Designing a nanobody against an Acinetobacter Tdi1 immunity protein

The surface this binder covers is a helical stretch near the target's C-terminus, together with neighbouring loops, and it mixes hydrophobic, polar and charged side chains. The target is a T6SS immunity protein Tdi1 domain-containing protein from Acinetobacter, possibly a single domain of it. All structures and binding outcomes here come from computation, and none has been measured.

Target sequence: MAVFWLINPVDYEDILELCLKDTDFTQHDDFYVIARTAFGKLLVTSKETDSNLTIDIINMRIFPSINENRNFSEEDHMSSFLSTILIKGKKESIDAYDQNGKLLFDRCLTNLGELTEDQIYAFEPPAVLGGPQIIENMKKVDLFQYIPFVAQLDKFQVMLDISKEVDRLSIKPKS

Starting nanobody (VHH), 113 residues: QVQLQESGGGLVQPGGSLRLSCAASGTTVRLAALGWYRQAPGKERELVASIAEGGYTIYAESVEGRFTISRDNVKNTLYLQMNSLKPEDTAMYYCRDHRSNSWGQGTQVTVSS

This is the structural model for those sequences.
Amino acid sequence: MAVFWLINPVDYEDILELCLKDTDFTQHDDFYVIARTAFGKLLVTSKETDSNLTIDIINMRIFPSINENRNFSEEDHMSSFLSTILIKGKKESIDAYDQNGKLLFDRCLTNLGELTEDQIYAFEPPAVLGGPQIIENMKKVDLFQYIPFVAQLDKFQVMLDISKEVDRLSIKPKS
Amino acid sequence: QVQLQESGGGLVQPGGSLRLSCAASGTTVRLAALGWYRQAPGKERELVASIAEGGYTIYAESVEGRFTISRDNVKNTLYLQMNSLKPEDTAMYYCRDHRSNSWGQGTQVTVSS
Repeated sequence: MAVFWLINPVDYEDILELCLKDTDFTQHDDFYVIARTAFGKLLVTSKETDSNLTIDIINMRIFPSINENRNFSEEDHMSSFLSTILIKGKKESIDAYDQNGKLLFDRCLTNLGELTEDQIYAFEPPAVLGGPQIIENMKKVDLFQYIPFVAQLDKFQVMLDISKEVDRLSIKPKS
Repeated sequence: QVQLQESGGGLVQPGGSLRLSCAASGTTVRLAALGWYRQAPGKERELVASIAEGGYTIYAESVEGRFTISRDNVKNTLYLQMNSLKPEDTAMYYCRDHRSNSWGQGTQVTVSS
């Protein structure tokens, strides 16, 4: 069973718009979703720059990596983004954690079974509605219904762009 | 300014029914993400049910099958139909608009013989 899905970006356009509607990203790049995890984490890349977003549905957070200063090759950019996720991202980077810091994927697979292409594992109720993030509250849900529902409850929080912090501190690639 | 006013609480016997209402102003119920919460003495406030634009609903497991959240877009009012009430349902019930984080004053539901 796959731990993430390469998806057709056209199918995710409306979901992405809902996640970004209250952020500054609607003014920057032509972003599109290229993949999603078993927990609905969206892997987002740009057609115009070497920029990426990771959107965490569980905690309603966006992790940007914005790069306006590089020569752009869409093919190289996508390959680098996916390779970073797959090579550096051990199982933990595409998994999710319960409120006690324990990994969720294997427990969800055991308790709930495999996902179809349109399903994710999600907390019901979600944390934004006061739901505890425990395995007993995990359910299989249709992502095209669940994500729009959650996006109506609050705004996604845009997190610090760690790539800019690394660039400011790193002068050469020895680090 | 969003304002929410609950009504319909009261004293009811186990197995009885009540319908709570939440009259809203400053927000349009059809377009809002709204919820019912409850708080029993000595406990934290907990979700009972939620509804958003498009009609997707979530219920707490303890009330699923017994309670129904709904809305009347003409009266701009949110409802909670509570059936098969149990003593464990005794609490102050609050209406919430999620986007504005506005709460009503609450209405008391007491289930006792």

Numbering runs sequentially along each chain rather than following an antibody scheme. Each design makes one swap in the binder and is compared with the parent, the best design so far. The first parent is the starting nanobody, which has no reliably modelled position on the target.

Q: Could S50G, in CDR2, give the binder a tighter hold on the target?

A: No, the predicted hold is looser. Neither version docks convincingly, so contacts cannot explain the drop. Glycine removes the side chain and frees the backbone, which may unsettle CDR2. The parent keeps S50.

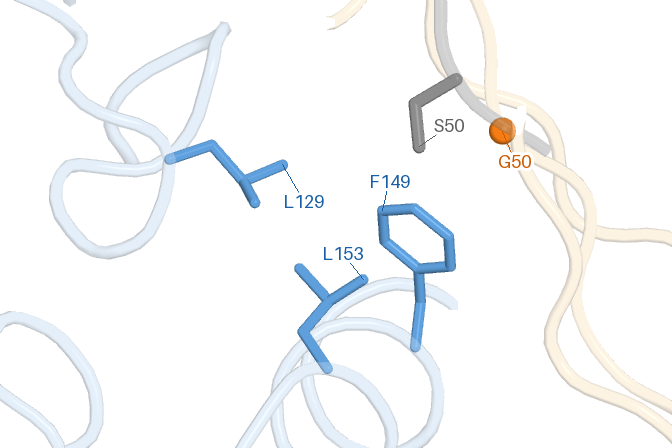
S50G beside target L129, F149 and L153, with the old side chain in gray, the new one in orange and target residues in blue. Each close-up shows one of several predicted models, with close polar atoms joined by dashes; some don't hold up in repeat predictions, and the text doesn't count them.

Q: Briefly: L31I, in CDR1, and binding?

A: It improves predicted binding. The binder now takes up a credible position, yet I31 makes no consistent contact with the target. Any benefit of branching nearer the backbone is presumably indirect. This design becomes the parent.

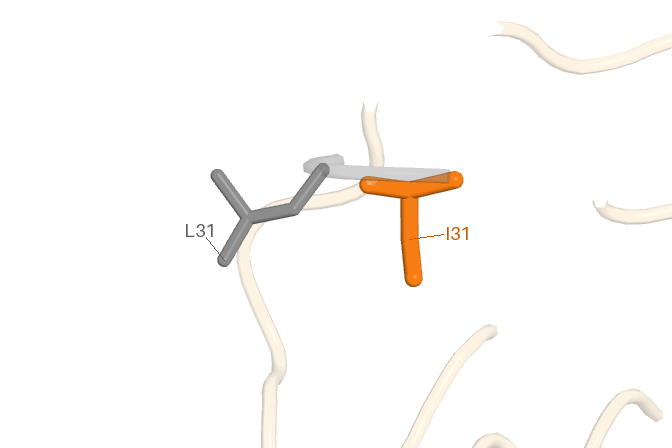
L31I, with no target residue near enough to draw.

Q: Does the E53N variant, changed in CDR2, lose affinity for the target?

A: No, it is predicted to gain affinity. The binder's backbone here hydrogen-bonds to target Q152 both before and after, so the contacts leave the gain unexplained. A shorter, neutral side chain may sit more comfortably by that glutamine. N53 is carried forward.

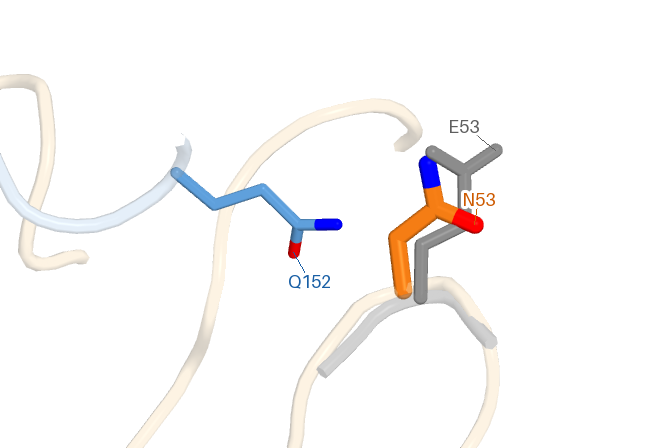
E53N beside target Q152.

Q: Could Y59F, in CDR2, tighten the binder's hold?

A: No, the modelled hold is far looser. Neither ring touches the target consistently, but contacts shift elsewhere. Binder S50 leaves target F149, binder Y56 leaves target E124, and binder R99 trades its hydrogen bond to the target's A151 backbone for contact with Q152. Why losing a hydroxyl does this is unclear, though this parent's pose may be easily disturbed. Y59 stays.

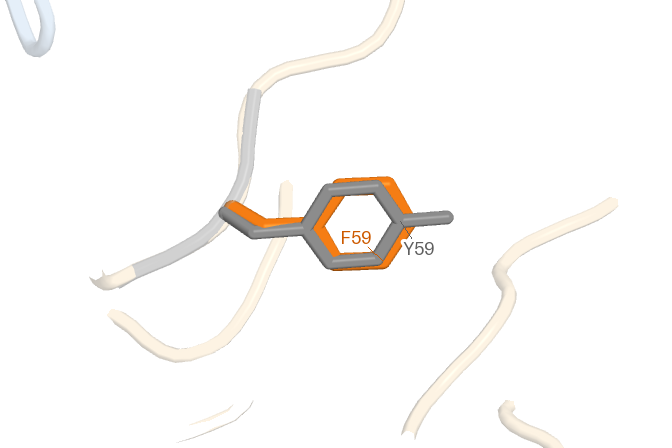
Y59F, with no target residue close enough to show.

Q: Briefly: A33N, in CDR1, and binding?

A: It greatly impairs predicted binding. A33 rests against target Q152 and L153, whereas the variant finds no dependable pose. The spot probably lacks room for more than a small side chain. The swap is dropped.

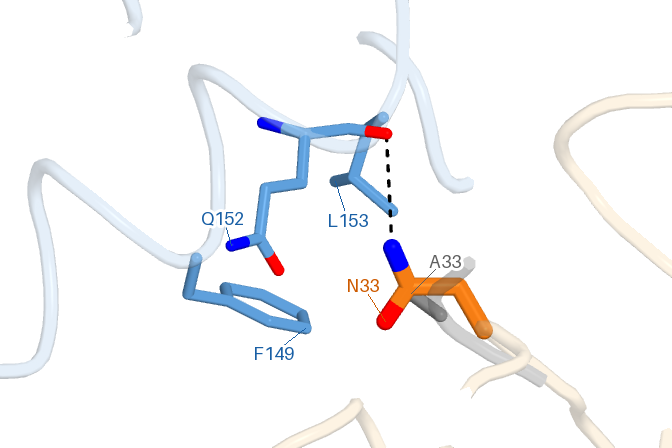
A33N beside target F149, Q152 and L153.

Q: Does the R99T variant, changed in CDR3, lose affinity?

A: Yes, much of the predicted affinity is lost. R99 forms a salt bridge with target D22 and hydrogen-bonds to the backbone of target A151, despite the like charge of target K21 nearby. With threonine, the binder no longer docks reliably. A short, neutral side chain probably cannot replace arginine's reach and charge, and R99 stays.

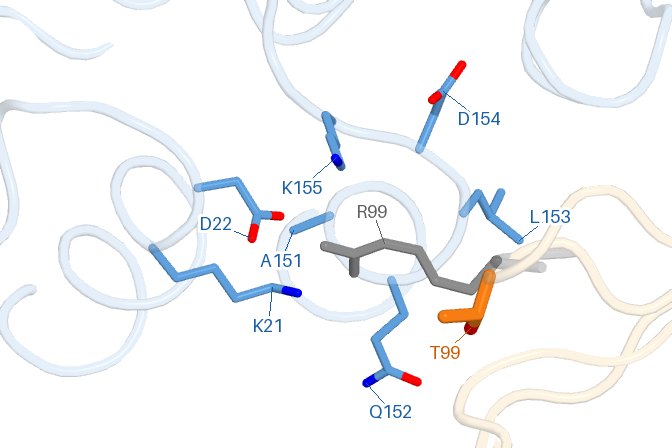
R99T near target K21, D22, A151 and Q152.

Q: Could A52D, in CDR2, give a tighter hold?

A: No, a much looser hold is predicted. A52 lies against the ring of target F149, and the variant has no settled placement. Burying a carboxylate against a hydrophobic ring is likely to be costly. The parent keeps A52.

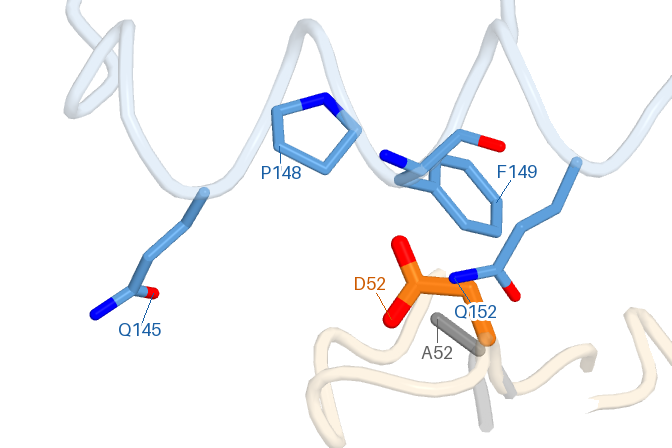
A52D laid onto the parent's pose, near target Q145, P148, F149 and Q152.

Q: Briefly: I58L, in CDR2, and binding?

A: It sharply impairs computed binding. I58 fits against target E124, P125 and F149, but with leucine no trustworthy pose emerges. The two side chains match in size and are both hydrophobic, so the position of the branch seems to matter. I58 is retained.

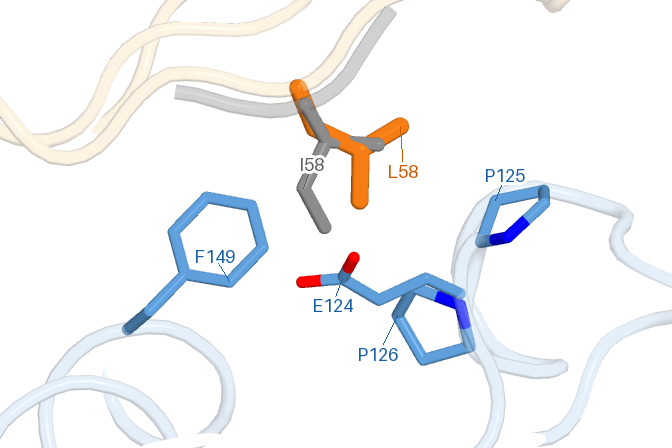
I58L beside target E124, P125, P126 and F149.

Q: Does the G54H variant, changed in CDR2, lose affinity for the target?

A: No, it gains a great deal of predicted affinity. G54 only grazes target Q152. H54 hydrogen-bonds to Q152 and to the backbone of target Q145, while its ring lies against P148 and F149. Binder A33 now reaches F149 too, and binder N53 adds hydrogen bonding and close contact with Q152. Histidine seems to suit this part of the helix by offering a flat face with polar edges. This design is the new parent.

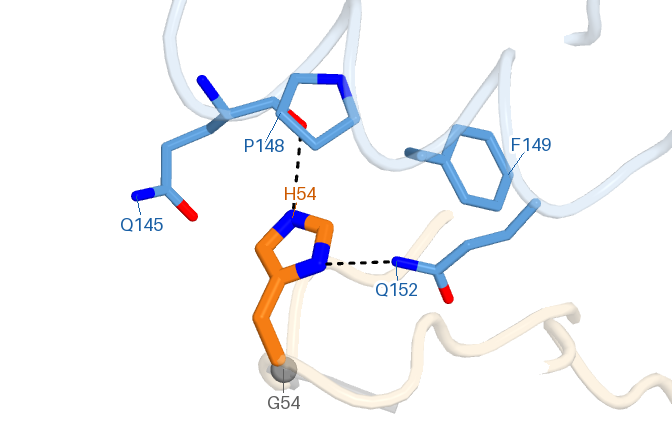
G54H beside target Q145, P148, F149 and Q152.

Q: Could Y59F tighten the hold now that the parent carries H54?

A: No, the predicted hold stays similar. Position 59 again has no lasting contact with either residue in place. The swap that was so costly earlier is now tolerated, perhaps because H54 steadies the pose. With nothing gained, Y59 remains.

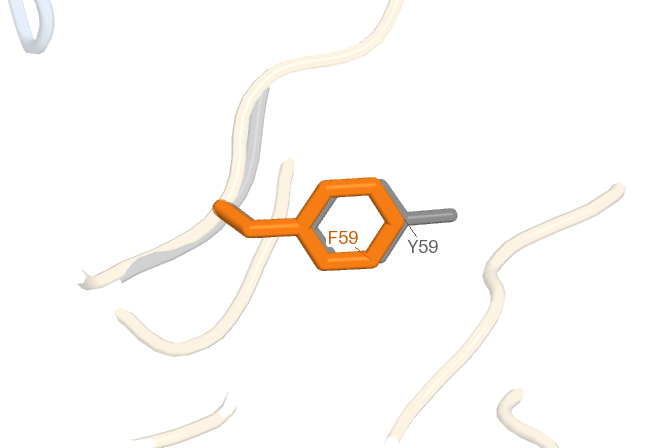
Y59F in the H54 parent, with no target residue near enough to draw.

Q: Briefly: H98F, in CDR3, and binding?

A: There is little predicted effect. Both rings lean on target L129 and L153, which suggests that these leucines accept either flat side chain. Binder A33 loses touch with target F149, and binder R99 loses its bond to the target's A151 backbone, at no evident net cost. H98 stays.

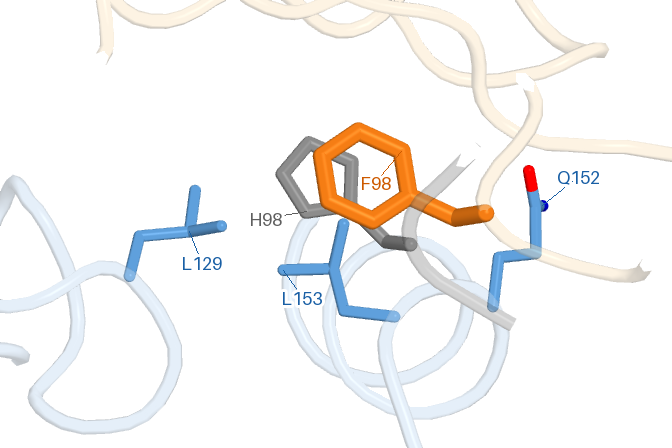
H98F beside target L129, Q152 and L153.

Q: Does the A33W variant lose affinity?

A: Yes, the predicted loss is large. In this parent, A33 nestles against target F149, Q152 and L153, and tryptophan leaves the binder without a convincing pose. Since both a polar amide and a large aromatic ring fare badly here, limited space is the likeliest cause. A33 is kept.

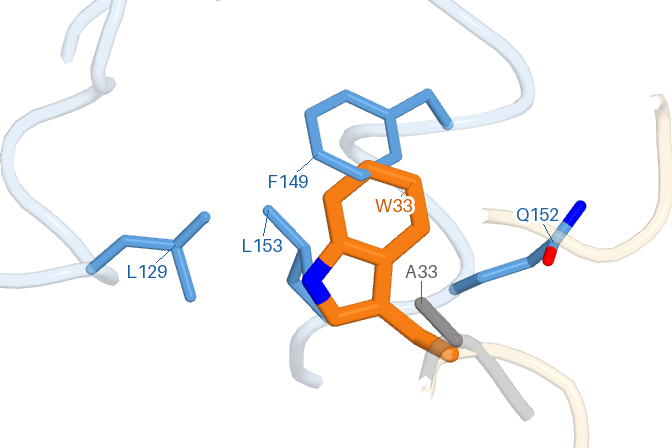
A33W laid onto the parent's pose, near target L129, F149, Q152 and L153.

Q: Could H54N give the binder a tighter hold?

A: No, the computed hold is far looser. Histidine's hydrogen bonds to target Q145 and Q152 disappear, as does its contact with P148 and F149, and asparagine forms nothing stable in their place. Polar groups alone appear insufficient without the ring's reach and surface. H54 stays.

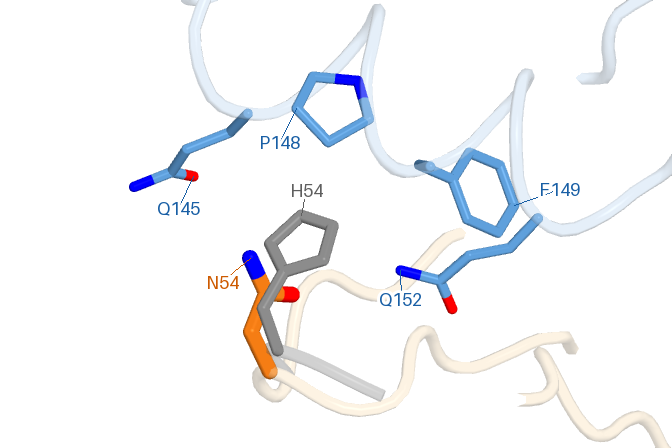
H54N beside target Q145, P148, F149 and Q152.

Q: Briefly: S50F and binding?

A: It badly impairs predicted binding. S50 touches target F149, and phenylalanine extends that contact to L129 and L153. However, binder A33 loses F149, and binder R99 loses both its salt bridge to target D22 and its bond to the A151 backbone. The bulky ring may wedge the partners out of alignment. Given the glycine result as well, this position seems to need a small side chain, and S50 remains.

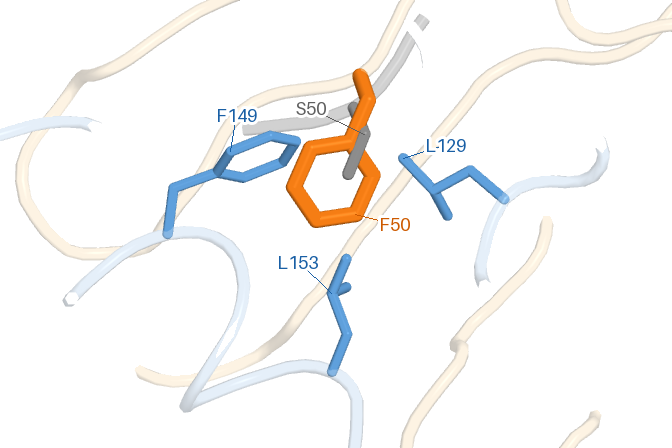
S50F beside target L129, F149 and L153.

Q: Does the I31L variant, which restores the original leucine, lose affinity?

A: No, predicted affinity is preserved. Either residue just brushes target Q152, although binder R99 loses its bond to the target's A151 backbone. Isoleucine's earlier advantage apparently depends on the rest of the binder. The parent keeps I31.

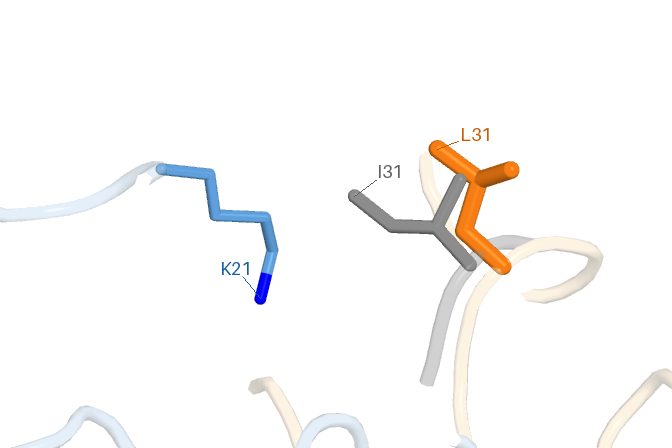
I31L with target K21 nearby.

Q: Could R96D, in CDR3, give a tighter hold?

A: No, the modelled hold is much the same. Neither residue engages the target consistently, which may be why reversing the charge is tolerated. Binder R99 gives up its salt bridge to target D22 and gains a hydrogen bond to the Q152 backbone, while binder A33 loses contact with Q152. The swap is not adopted.

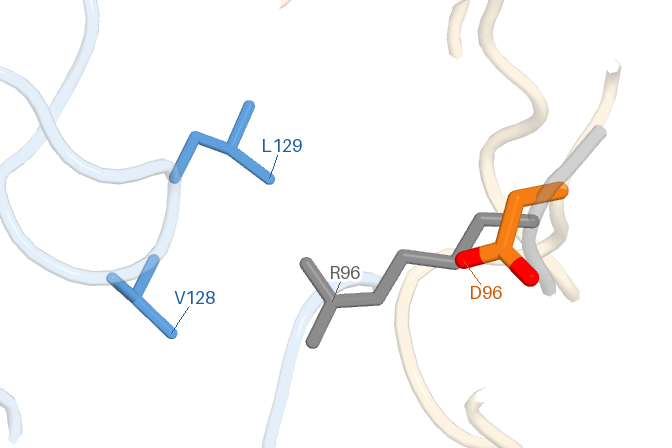
R96D near target V128 and L129.

The best design overall carries L31I, E53N and G54H. It is predicted to bind far better than the starting nanobody, and its interface is modelled with confidence.

Final sequence: QVQLQESGGGLVQPGGSLRLSCAASGTTVRIAALGWYRQAPGKERELVASIANHGYTIYAESVEGRFTISRDNVKNTLYLQMNSLKPEDTAMYYCRDHRSNSWGQGTQVTVSS

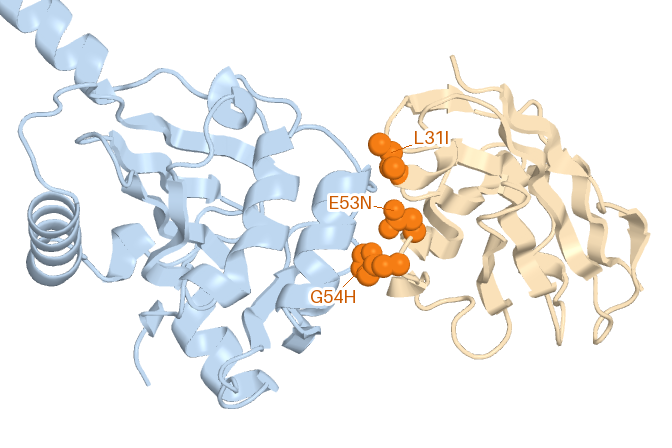
The final complex, with the target in pale blue, the binder in pale orange and side chains that differ from the start as orange spheres.

The predictions favor a binder that closely surrounds target F149, with small side chains at binder positions 33, 50 and 52 and isoleucine at 58. They favor histidine at 54 to span the target helix from Q145 to Q152, supported by asparagine at 53. At 99 they prefer arginine to threonine, although its bonds to target D22 and A151 can each be lost separately at little cost. Either histidine or phenylalanine at 98 covers target L129 and L153. Binder Y56, against target E124, Q145, Y146 and F149, and framework L47, against target P125 and L129, complete the modelled interface but are untested.

The changes to avoid, on these predictions, are added bulk at 33 or 50, glycine at 50, a negative charge at 52, leucine at 58 and loss of the ring at 54. Positions 31, 59 and 96 contribute little direct contact and tolerate the swaps tried once H54 is in place.